Student: This site sets a mixed chemical problem. An exposed strand carries charged, polar and aromatic side chains close together, greasy helix residues lie beside it, and a loop near the chain's end adds a proline and more polar groups. A binder has to bury the grease without stranding the charges. The target is listed as a cytochrome P450 from Trifolieae, perhaps only one domain of it, and the binder is a nanobody.
Target sequence: MVHKCNIDAAFSSLNNRVGIGVCIRDEDGAYVLAKYEQFTLLCDVKIGEALGLLSALNWVHDLNLGPVEFELDSKVVVDKFHSNKGDDTELGEIVSHCRRLFFSHYNNSSVEFIRRQANDVAHSLAKAATYVASPQI
Starting nanobody: EVQLVESGGGLVQAGGSLRLSCAASGSIANIKQVGWYRQAPGKQRVVVASIILGTFIQYSNSVKGRFTISRDNAKNTVYLQMNSLKPEDTAVYYCWLDGGGLEEYWGQGTQVTVSS

The predicted pose of the binder on its target:
């Protein structure tokens, strides 16, 4: 019926990285798939959360799961996603890209705010991604 | 498999400019992250600038306002324009490409030496 996709970001000042965790659950809440990745030289968690949404939108589209509810514990990103007002900050540009992808590729789907407690798996993946070696010698 | 070849390094006086180029053997249009690292003598290799998800540019604080990263997708080339160079910028500069899924590729490095 409707899959749920949880997204979170974590920042590691030690490694100067933002880690992204994405977890997909089916309509019954059972685990389906998960992914983590990181971005180097990214020092703003809100930018990381927006890039996490962008990454998830690209990835989940390739999975052909039908309707998806994307869930984040970043109210700032979710509010900007639903806003019709222009925003020429870096965050606004990323969110605008997310909106274009979402409205181009997804039907009967949504982007919603959730509380941190409901996002624990994605958060754990995001933290783990900050320790993955890349880039390195 | 992607090969990266840097060029444009050299010796320059403080206050001068250099432009580094990195030619990639494959498309860079859809790469997760591409950019530049540098390694000063006796120090760890550190990130200088990157292009994230094709369009979003980030710089280390030490180079903001002086360096500009750019790319030309038709030539599969990434550039680093380095202005107002300081002796502290002396390092081997490496082009690097992160394809996602922990795939990454490095160039051989190009030496930049800034004399005072």
């Amino acid at each position: 019926m409707v899959h749920k996709c949880n997204i979170d970001a974590a920042f590691s000042s030690l490694n100067n990285r933002v880690g992204i965790g994405v977890c997909i659950r089916d309509e019954d809440g059972a685990y389906v798939l998960a992914k983590y990745e990181q971005f180097t030289l990214l020092c703003d968690v809100k930018i990381g959360e927006a890039l996490g949404l962008l990454s998830a939108l690209n990835w989940v589209h390739d999975l052909n799961l039908g309707p998806v509810e994307f869930e984040l514990d970043s109210k700032v990103v979710v509010d900007k996603f639903h806003s019709n007002k222009g925003d020429d900050t870096e965050l606004g540009e990323i969110v605008s890209h997310c909106r274009r992808l979402f409205f181009s590729h997804y039907n009967n789907s949504s982007v919603e705010f959730i509380r941190r407690q409901a996002n624990d798996v994605a958060h754990s993946l995001a933290k783990a991604a900050t320790y993955v070696a890349s880039p390195q010698i | 498999e992607v090969q990266l070849v840097e060029s444009g390094g050299g010796l320059v006086q403080a206050g001068g400019s250099l432009r580094l180029s990195c030619a990639a053997s494959g498309s860079i249009a859809n790469i997760k992250q591409v950019g530049w690292y540098r390694q000063a003598p006796g120090k760890q290799r550190v990130v200088v600038a990157s292009i994230i998800l094709g369009t979003f540019i980030q710089y280390s604080n030490s180079v903001k306002g002086r360096f500009t990263i750019s790319r030309d997708n038709a030539k599969n080339t990434v550039y680093l324009q380095m202005n107002s160079l300081k002796p502290e910028d002396t390092a081997v500069y490496y082009c690097w490409l992160d394809g996602g899924g922990l795939e990454e590729y490095w160039g051989q490095g190009t030496q930049v030496t800034v004399s005072s």

Tutor: Number each chain sequentially from its first residue. Bear in mind that all the structures and outcomes we discuss are calculated by models; none has been measured. The starting design is our first reference, and its modelled placement is too uncertain to read contacts from.

Student: Take Q58R, in CDR2. Tell me plainly whether it helps or harms the binder's binding.

Tutor: Neither, really, by the prediction. The reference keeps Q58. Neither version is placed reliably enough to show what residue 58 touches, so the contacts can't explain the result. All we can say is that swapping a neutral polar side chain for a positive one changes little here.

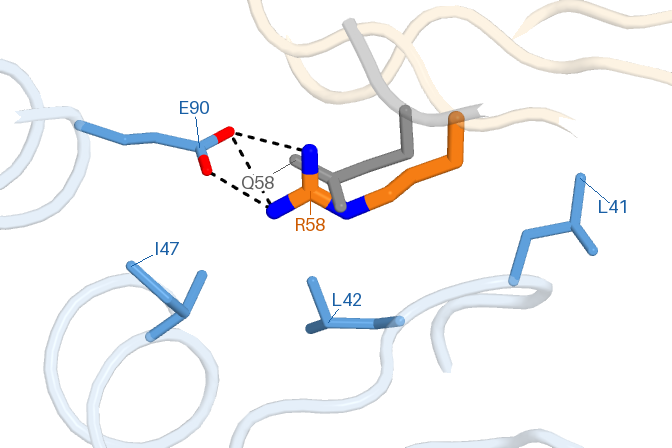
Close-up of Q58R near target residues L41, L42, I47 and E90, with the old side chain in gray, the new one in orange and the target in blue. Here and below, any dashes link polar atoms that lie close in one sampled model; some don't hold up in repeat predictions, and the text doesn't count them.

Student: What happens to binding in the Y105R variant, at the end of CDR3?

Tutor: It likely goes up, so R105 joins the reference. The reason is unclear: Y105 had no trustworthy contacts to compare, and R105 shows no lasting contact with the target. The gain can't be pinned on a new bond.

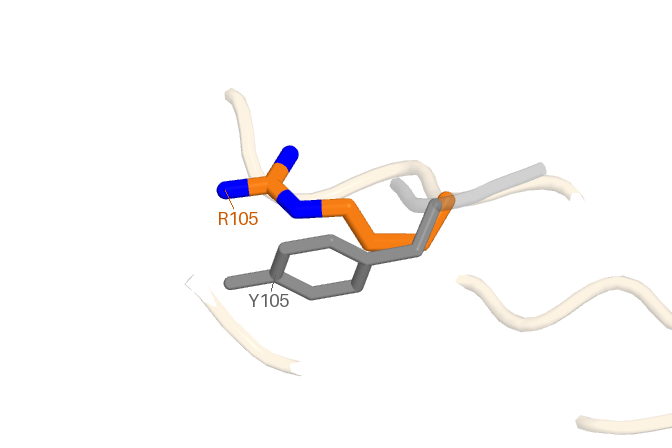
Close-up of Y105R, with no target residue close enough to be drawn.

Student: Does D98K, also in CDR3, compromise binding relative to the reference?

Tutor: No, it's a predicted improvement, and K98 is carried forward. Binder D98 made only slight contact with target Q38, whereas K98 hydrogen-bonds to Q38 and packs against it. Elsewhere, binder K32 gains a salt bridge with target E37, though it also comes near K35, a like charge. The longer side chain at 98 probably helps by reaching Q38.

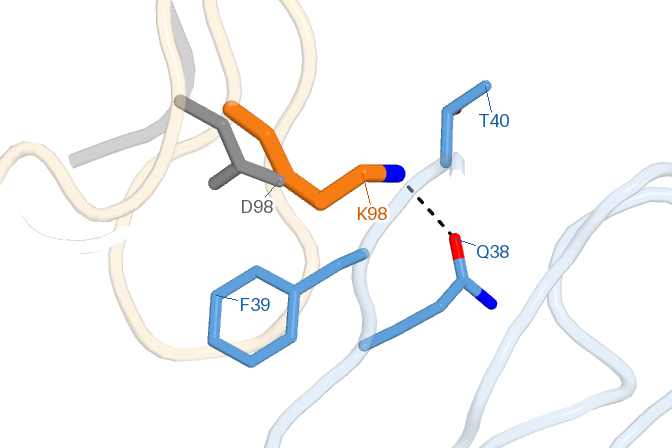
Close-up of D98K with target residues Q38, F39 and T40.

Student: Following T55V in CDR2, how does the binder compare with the reference?

Tutor: It is predicted to bind better, so V55 is kept. T55 packed against target H97; V55 still does, and also reaches L54. Valine is more hydrophobic than threonine, which plausibly suits contact with a leucine.

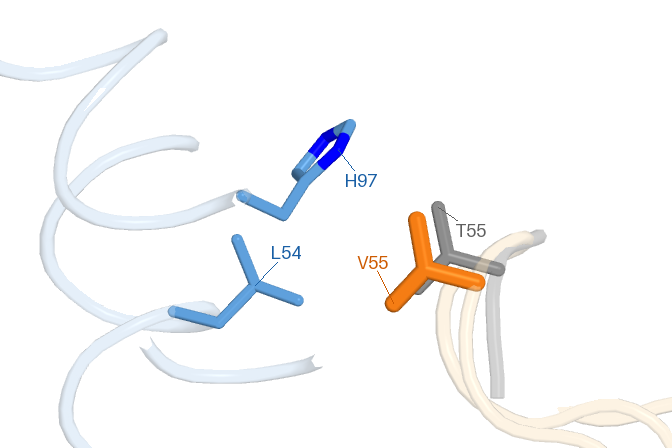
Close-up of T55V with target residues L54 and H97.

Student: Assess whether K98R damages binding to the target.

Tutor: It doesn't; predicted binding is stable, and the reference keeps K98. Both side chains hydrogen-bond to Q38 and pack on it. R98 adds a hydrogen bond to T40 and packing on F39, but sits close to target R17. Repulsion between the two positive charges may offset the added contacts.

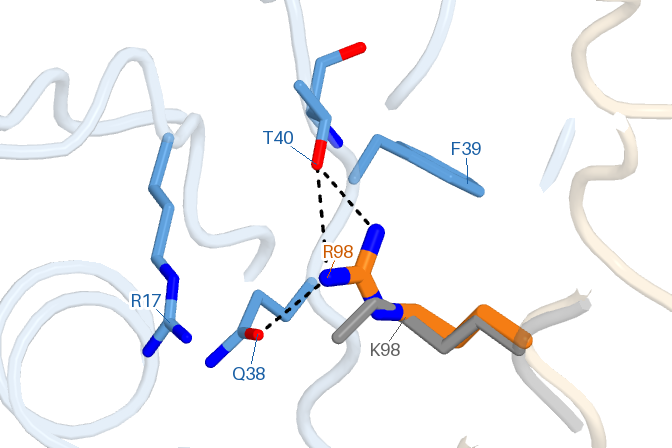
Close-up of K98R with target residues R17, Q38, F39 and T40.

Student: Now K98R together with L102N, both in CDR3. Do they help or harm?

Tutor: They help, according to the model, and both mutations enter the reference. R98 now hydrogen-bonds to Q38, including its backbone, and to T40 and S134, still near R17. L102 only packed on Y36, E37 and Q38; N102 keeps that packing and adds side-chain hydrogen bonds to the backbone of Y36 and Q38. Since K98R alone was neutral, L102N probably matters, by itself or in combination, perhaps because asparagine can satisfy polar backbone groups that leucine cannot.

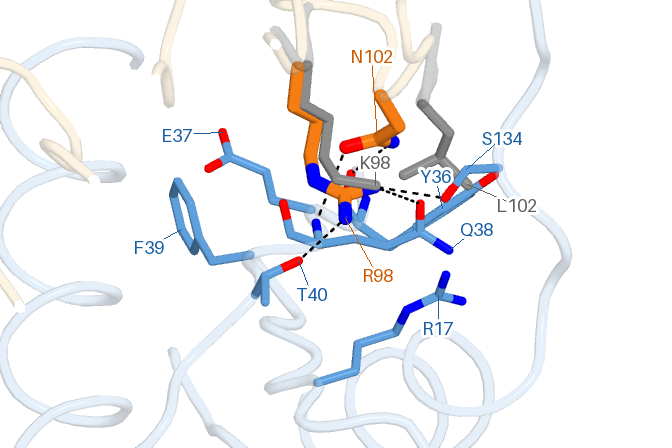
Close-up of K98R and L102N with target residues R17, Y36, E37, Q38, F39, T40 and S134.

Student: What happens to binding in the variant with N102L and E103R?

Tutor: It likely goes down, so N102 and E103 stay. L102 still packs on Y36, E37 and Q38, and adds V132, but the hydrogen bonds to the strand's backbone disappear. E103 packed on P135 and I137 in the target's end loop; R103 has no lasting contact. Losing polar bonds and loop packing together may explain the drop, but the two mutations can't be separated.

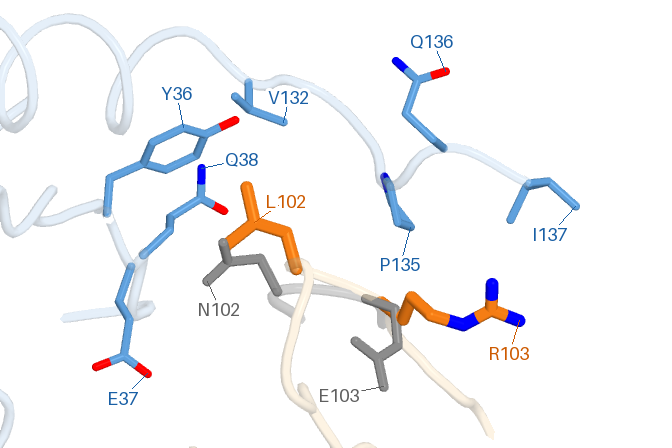
Close-up of N102L and E103R with target residues Y36, E37, Q38, V132, P135, Q136 and I137.

Student: Does K32R, in CDR1, compromise binding relative to the reference?

Tutor: No, it is predicted to match it, and K32 remains for now. K32 packs on F39 in this model. R32 instead packs on E37 and forms a salt bridge with it, while sitting close to positively charged K35. Attraction to one neighbor and repulsion from the other may roughly cancel.

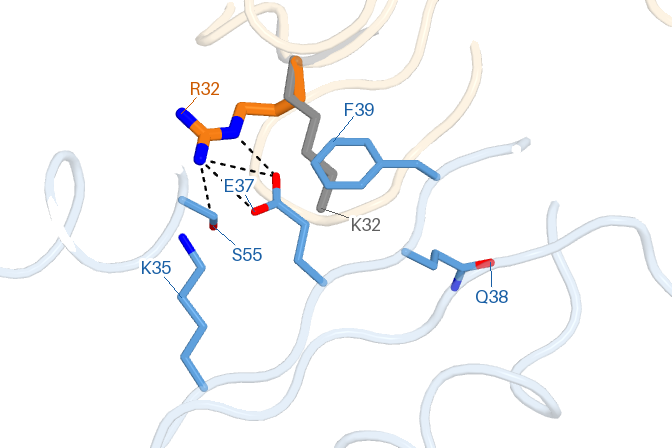
Close-up of K32R with target residues K35, E37, Q38, F39 and S55.

Student: Following L53E, R98N and G101Y, made together in CDR2 and CDR3, how does the binder compare with the reference?

Tutor: It is predicted to bind far worse, and none of the three is kept. L53 packed on F39, L54 and S55; E53 loses S55, gains a hydrogen bond to N58, and lies near E37, a like charge. N98 keeps its hydrogen bonds to Q38 but loses those to T40 and S134. Residue 101 touches the target only slightly either way. A negative charge in a partly greasy spot near E37 is a plausible problem, but no single mutation can be blamed.

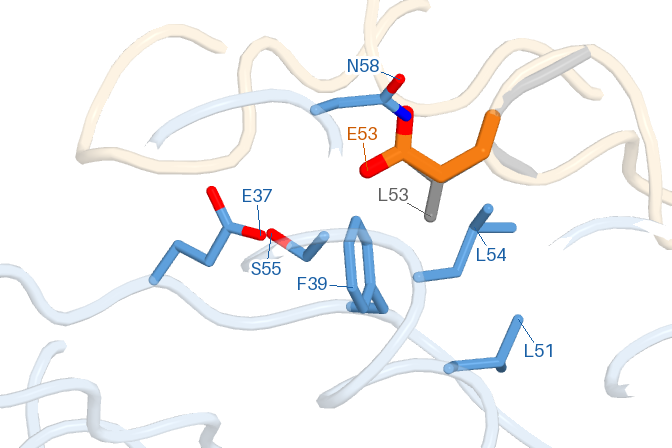
Close-up of L53E with target residues E37, F39, L51, L54, S55 and N58.

Student: Assess whether Q33K, in CDR1, damages binding.

Tutor: It does; predicted binding suffers badly, so Q33 stays. Q33 packs on F39 and T40, and its side chain hydrogen-bonds to the backbone of T40. With K33 the model no longer finds a reliable placement, so no replacement contacts can be read. Perhaps the added charge is poorly tolerated where a neutral polar group fitted.

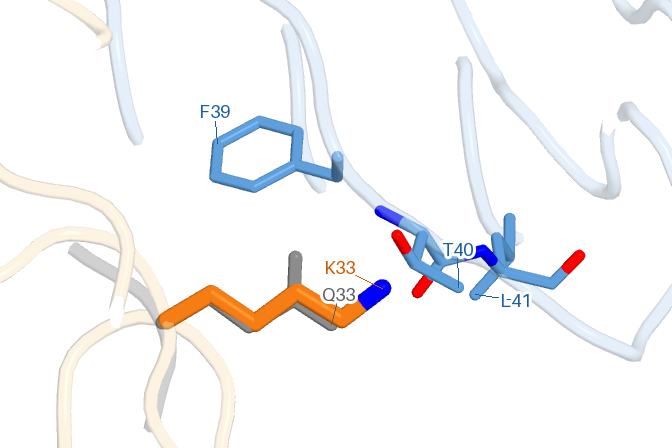
Close-up of Q33K laid onto the earlier design's pose, with target residues F39, T40 and L41.

Student: And Q33W at the same position: does it help or harm?

Tutor: It harms, and strongly, in the prediction; Q33 stays again. The placement once more becomes unreliable. Tryptophan is aromatic but much bulkier than glutamine, so it may not fit the space that Q33 fills between F39 and T40.

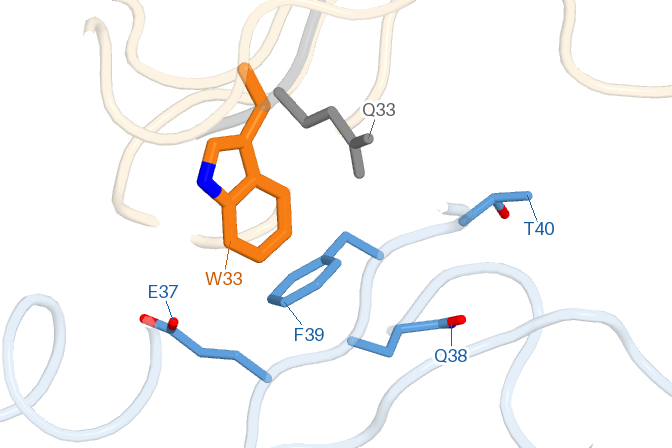
Close-up of Q33W with target residues E37, Q38, F39 and T40.

Student: What happens to binding in the Q58P variant?

Tutor: It likely goes up, and P58 joins the reference. That's surprising from contacts alone: Q58 hydrogen-bonded to the backbone of T40 and L42 and packed on L41 and L42, while P58 packs only on L41. Nearby, I52 gains packing on L41 and V47 loses L42. Proline's rigidity may hold CDR2 in a useful shape, though the contacts don't prove it.

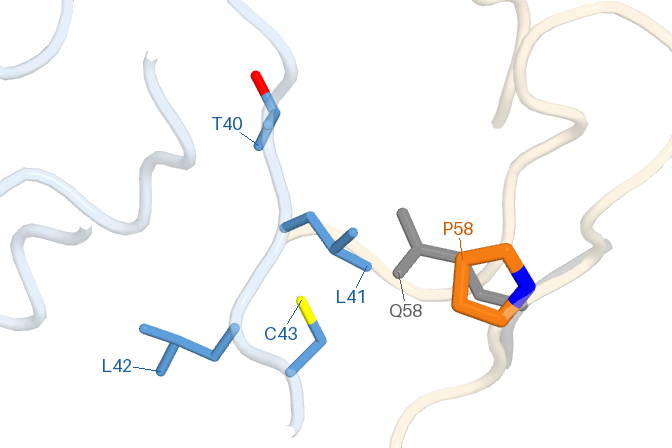
Close-up of Q58P with target residues T40, L41, L42 and C43.

Student: Does G101H, in CDR3, compromise binding relative to the reference?

Tutor: No, it is predicted to match it; G101 is retained. Both residues only graze P135. Histidine's extra size wins no firmer contact, which fits the flat result.

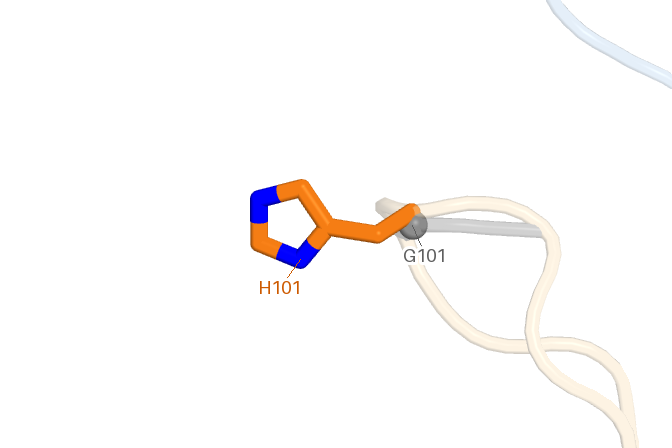
Close-up of G101H, with no target residue close enough to be drawn.

Student: Following K32E, how does the binder compare with the reference?

Tutor: It is predicted to bind far worse, so K32 stays. K32 forms a salt bridge with E37 and packs on F39. E32 pairs with K35 instead, but now faces E37 with a like charge. Q33 and V47 also lose packing on T40. Trading attraction to E37 for repulsion probably contributes.

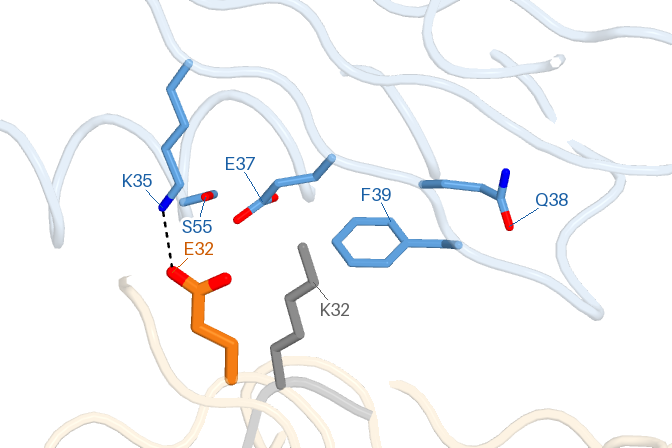
Close-up of K32E with target residues K35, E37, Q38, F39 and S55.

Student: Assess whether R105S damages binding.

Tutor: It doesn't; predicted binding is stable, and R105 stays. R105 hydrogen-bonds to the backbone of I137 and packs on that residue. S105 keeps only the packing, so the arginine's extra bond seems to be worth little.

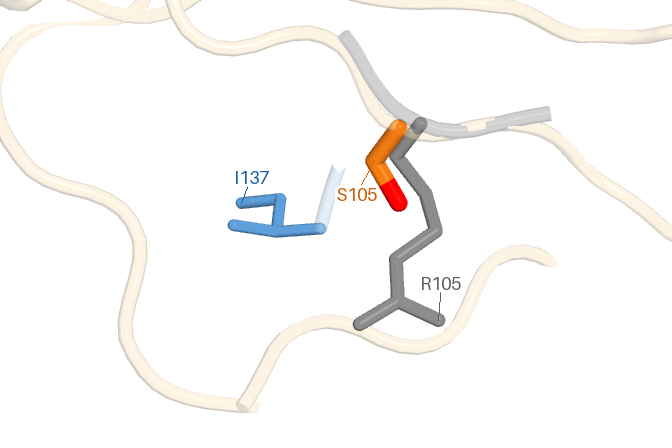
Close-up of R105S with target residue I137.

Student: Consider K32R, G54E and V55T together, in CDR1 and CDR2. Do they help or harm?

Tutor: They help, by the prediction, and all three enter the reference. R32 keeps the salt bridge with E37 and packs on it, though near K35. E54 has no lasting target contact, and T55 packs on H97 just as V55 did. K32R was neutral alone in an earlier reference, so the gain may come from the other two or the combination; the contacts don't settle it.

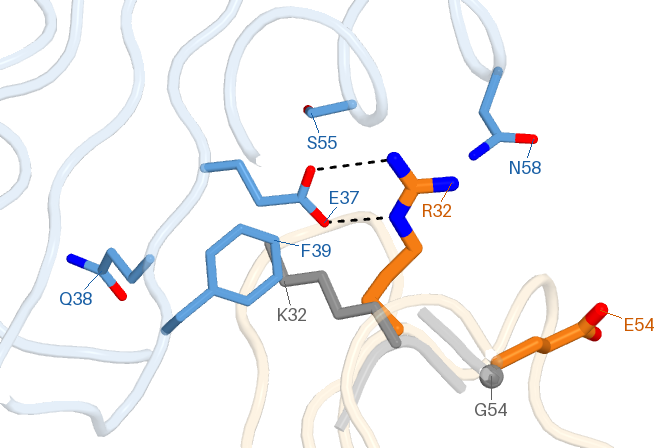
Close-up of K32R and G54E with target residues E37, Q38, F39, S55 and N58.

Student: What happens to binding in the L53F variant?

Tutor: It likely stays put, and L53 is retained. F53 keeps the packing on F39, L54 and S55, adds N58, and makes a backbone hydrogen bond to H97. Meanwhile I52 loses L51 and E103 loses P135. Both side chains are hydrophobic, which may be why the swap is tolerated.

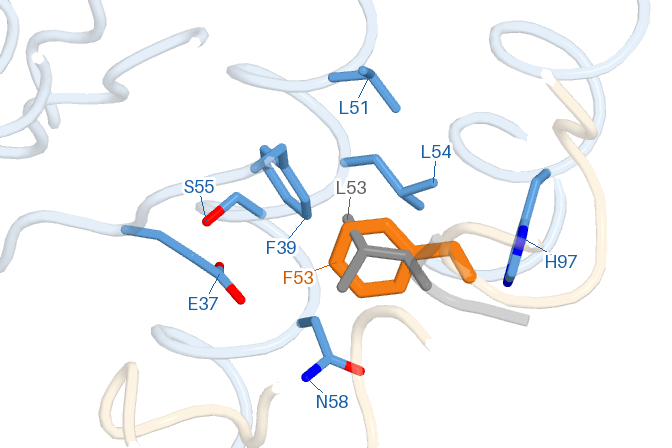
Close-up of L53F with target residues E37, F39, L51, L54, S55, N58 and H97.

Student: So which design comes out best overall?

Tutor: The reference carrying R32, E54, T55, P58, R98, N102 and R105. It is predicted to bind far better than the starting design, with a confidently modelled interface.
Final nanobody: EVQLVESGGGLVQAGGSLRLSCAASGSIANIRQVGWYRQAPGKQRVVVASIILETFIPYSNSVKGRFTISRDNAKNTVYLQMNSLKPEDTAVYYCWLRGGGNEERWGQGTQVTVSS

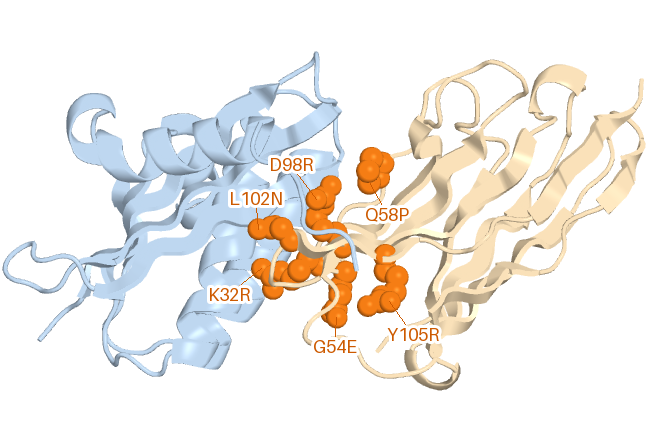
The whole final complex, with the target in pale blue, the binder in pale orange and the side chains that differ from the start as orange spheres.

Student: What, then, does this target want from a binder?

Tutor: The predictions favor a polar grip on the strand from K35 to T40, with hydrophobic packing beside it. At 33, keep glutamine: both the charged and the bulky aromatic replacement fare far worse. At 32, choose a positive side chain to pair with E37, and avoid a negative one. At 98, a long positive side chain reaches Q38, and lysine and arginine perform alike when swapped alone. At 102, asparagine looks favorable for bonding to the strand's backbone, though it was never tested alone.

In CDR2, keep 53 hydrophobic; leucine and phenylalanine score alike, while glutamate appears only in a poor combination. F56 was never varied, but in the final model it packs among L41, I47, L51, E90 and I94, so it deserves care. Proline suits 58 despite making fewer contacts. Position 55 accepts valine or threonine, depending on context.

Against the end loop, E103 packs on P135 and I137, and E104 pairs with both through its backbone. Replacing E103 with arginine is risky, though that evidence is tied to N102L. Positions 101 and 105 look forgiving: histidine at 101 and serine at 105 change little. The broad lesson is to match charge to the nearest target residue, keep greasy contacts greasy, and not assume that more contacts mean stronger predicted binding.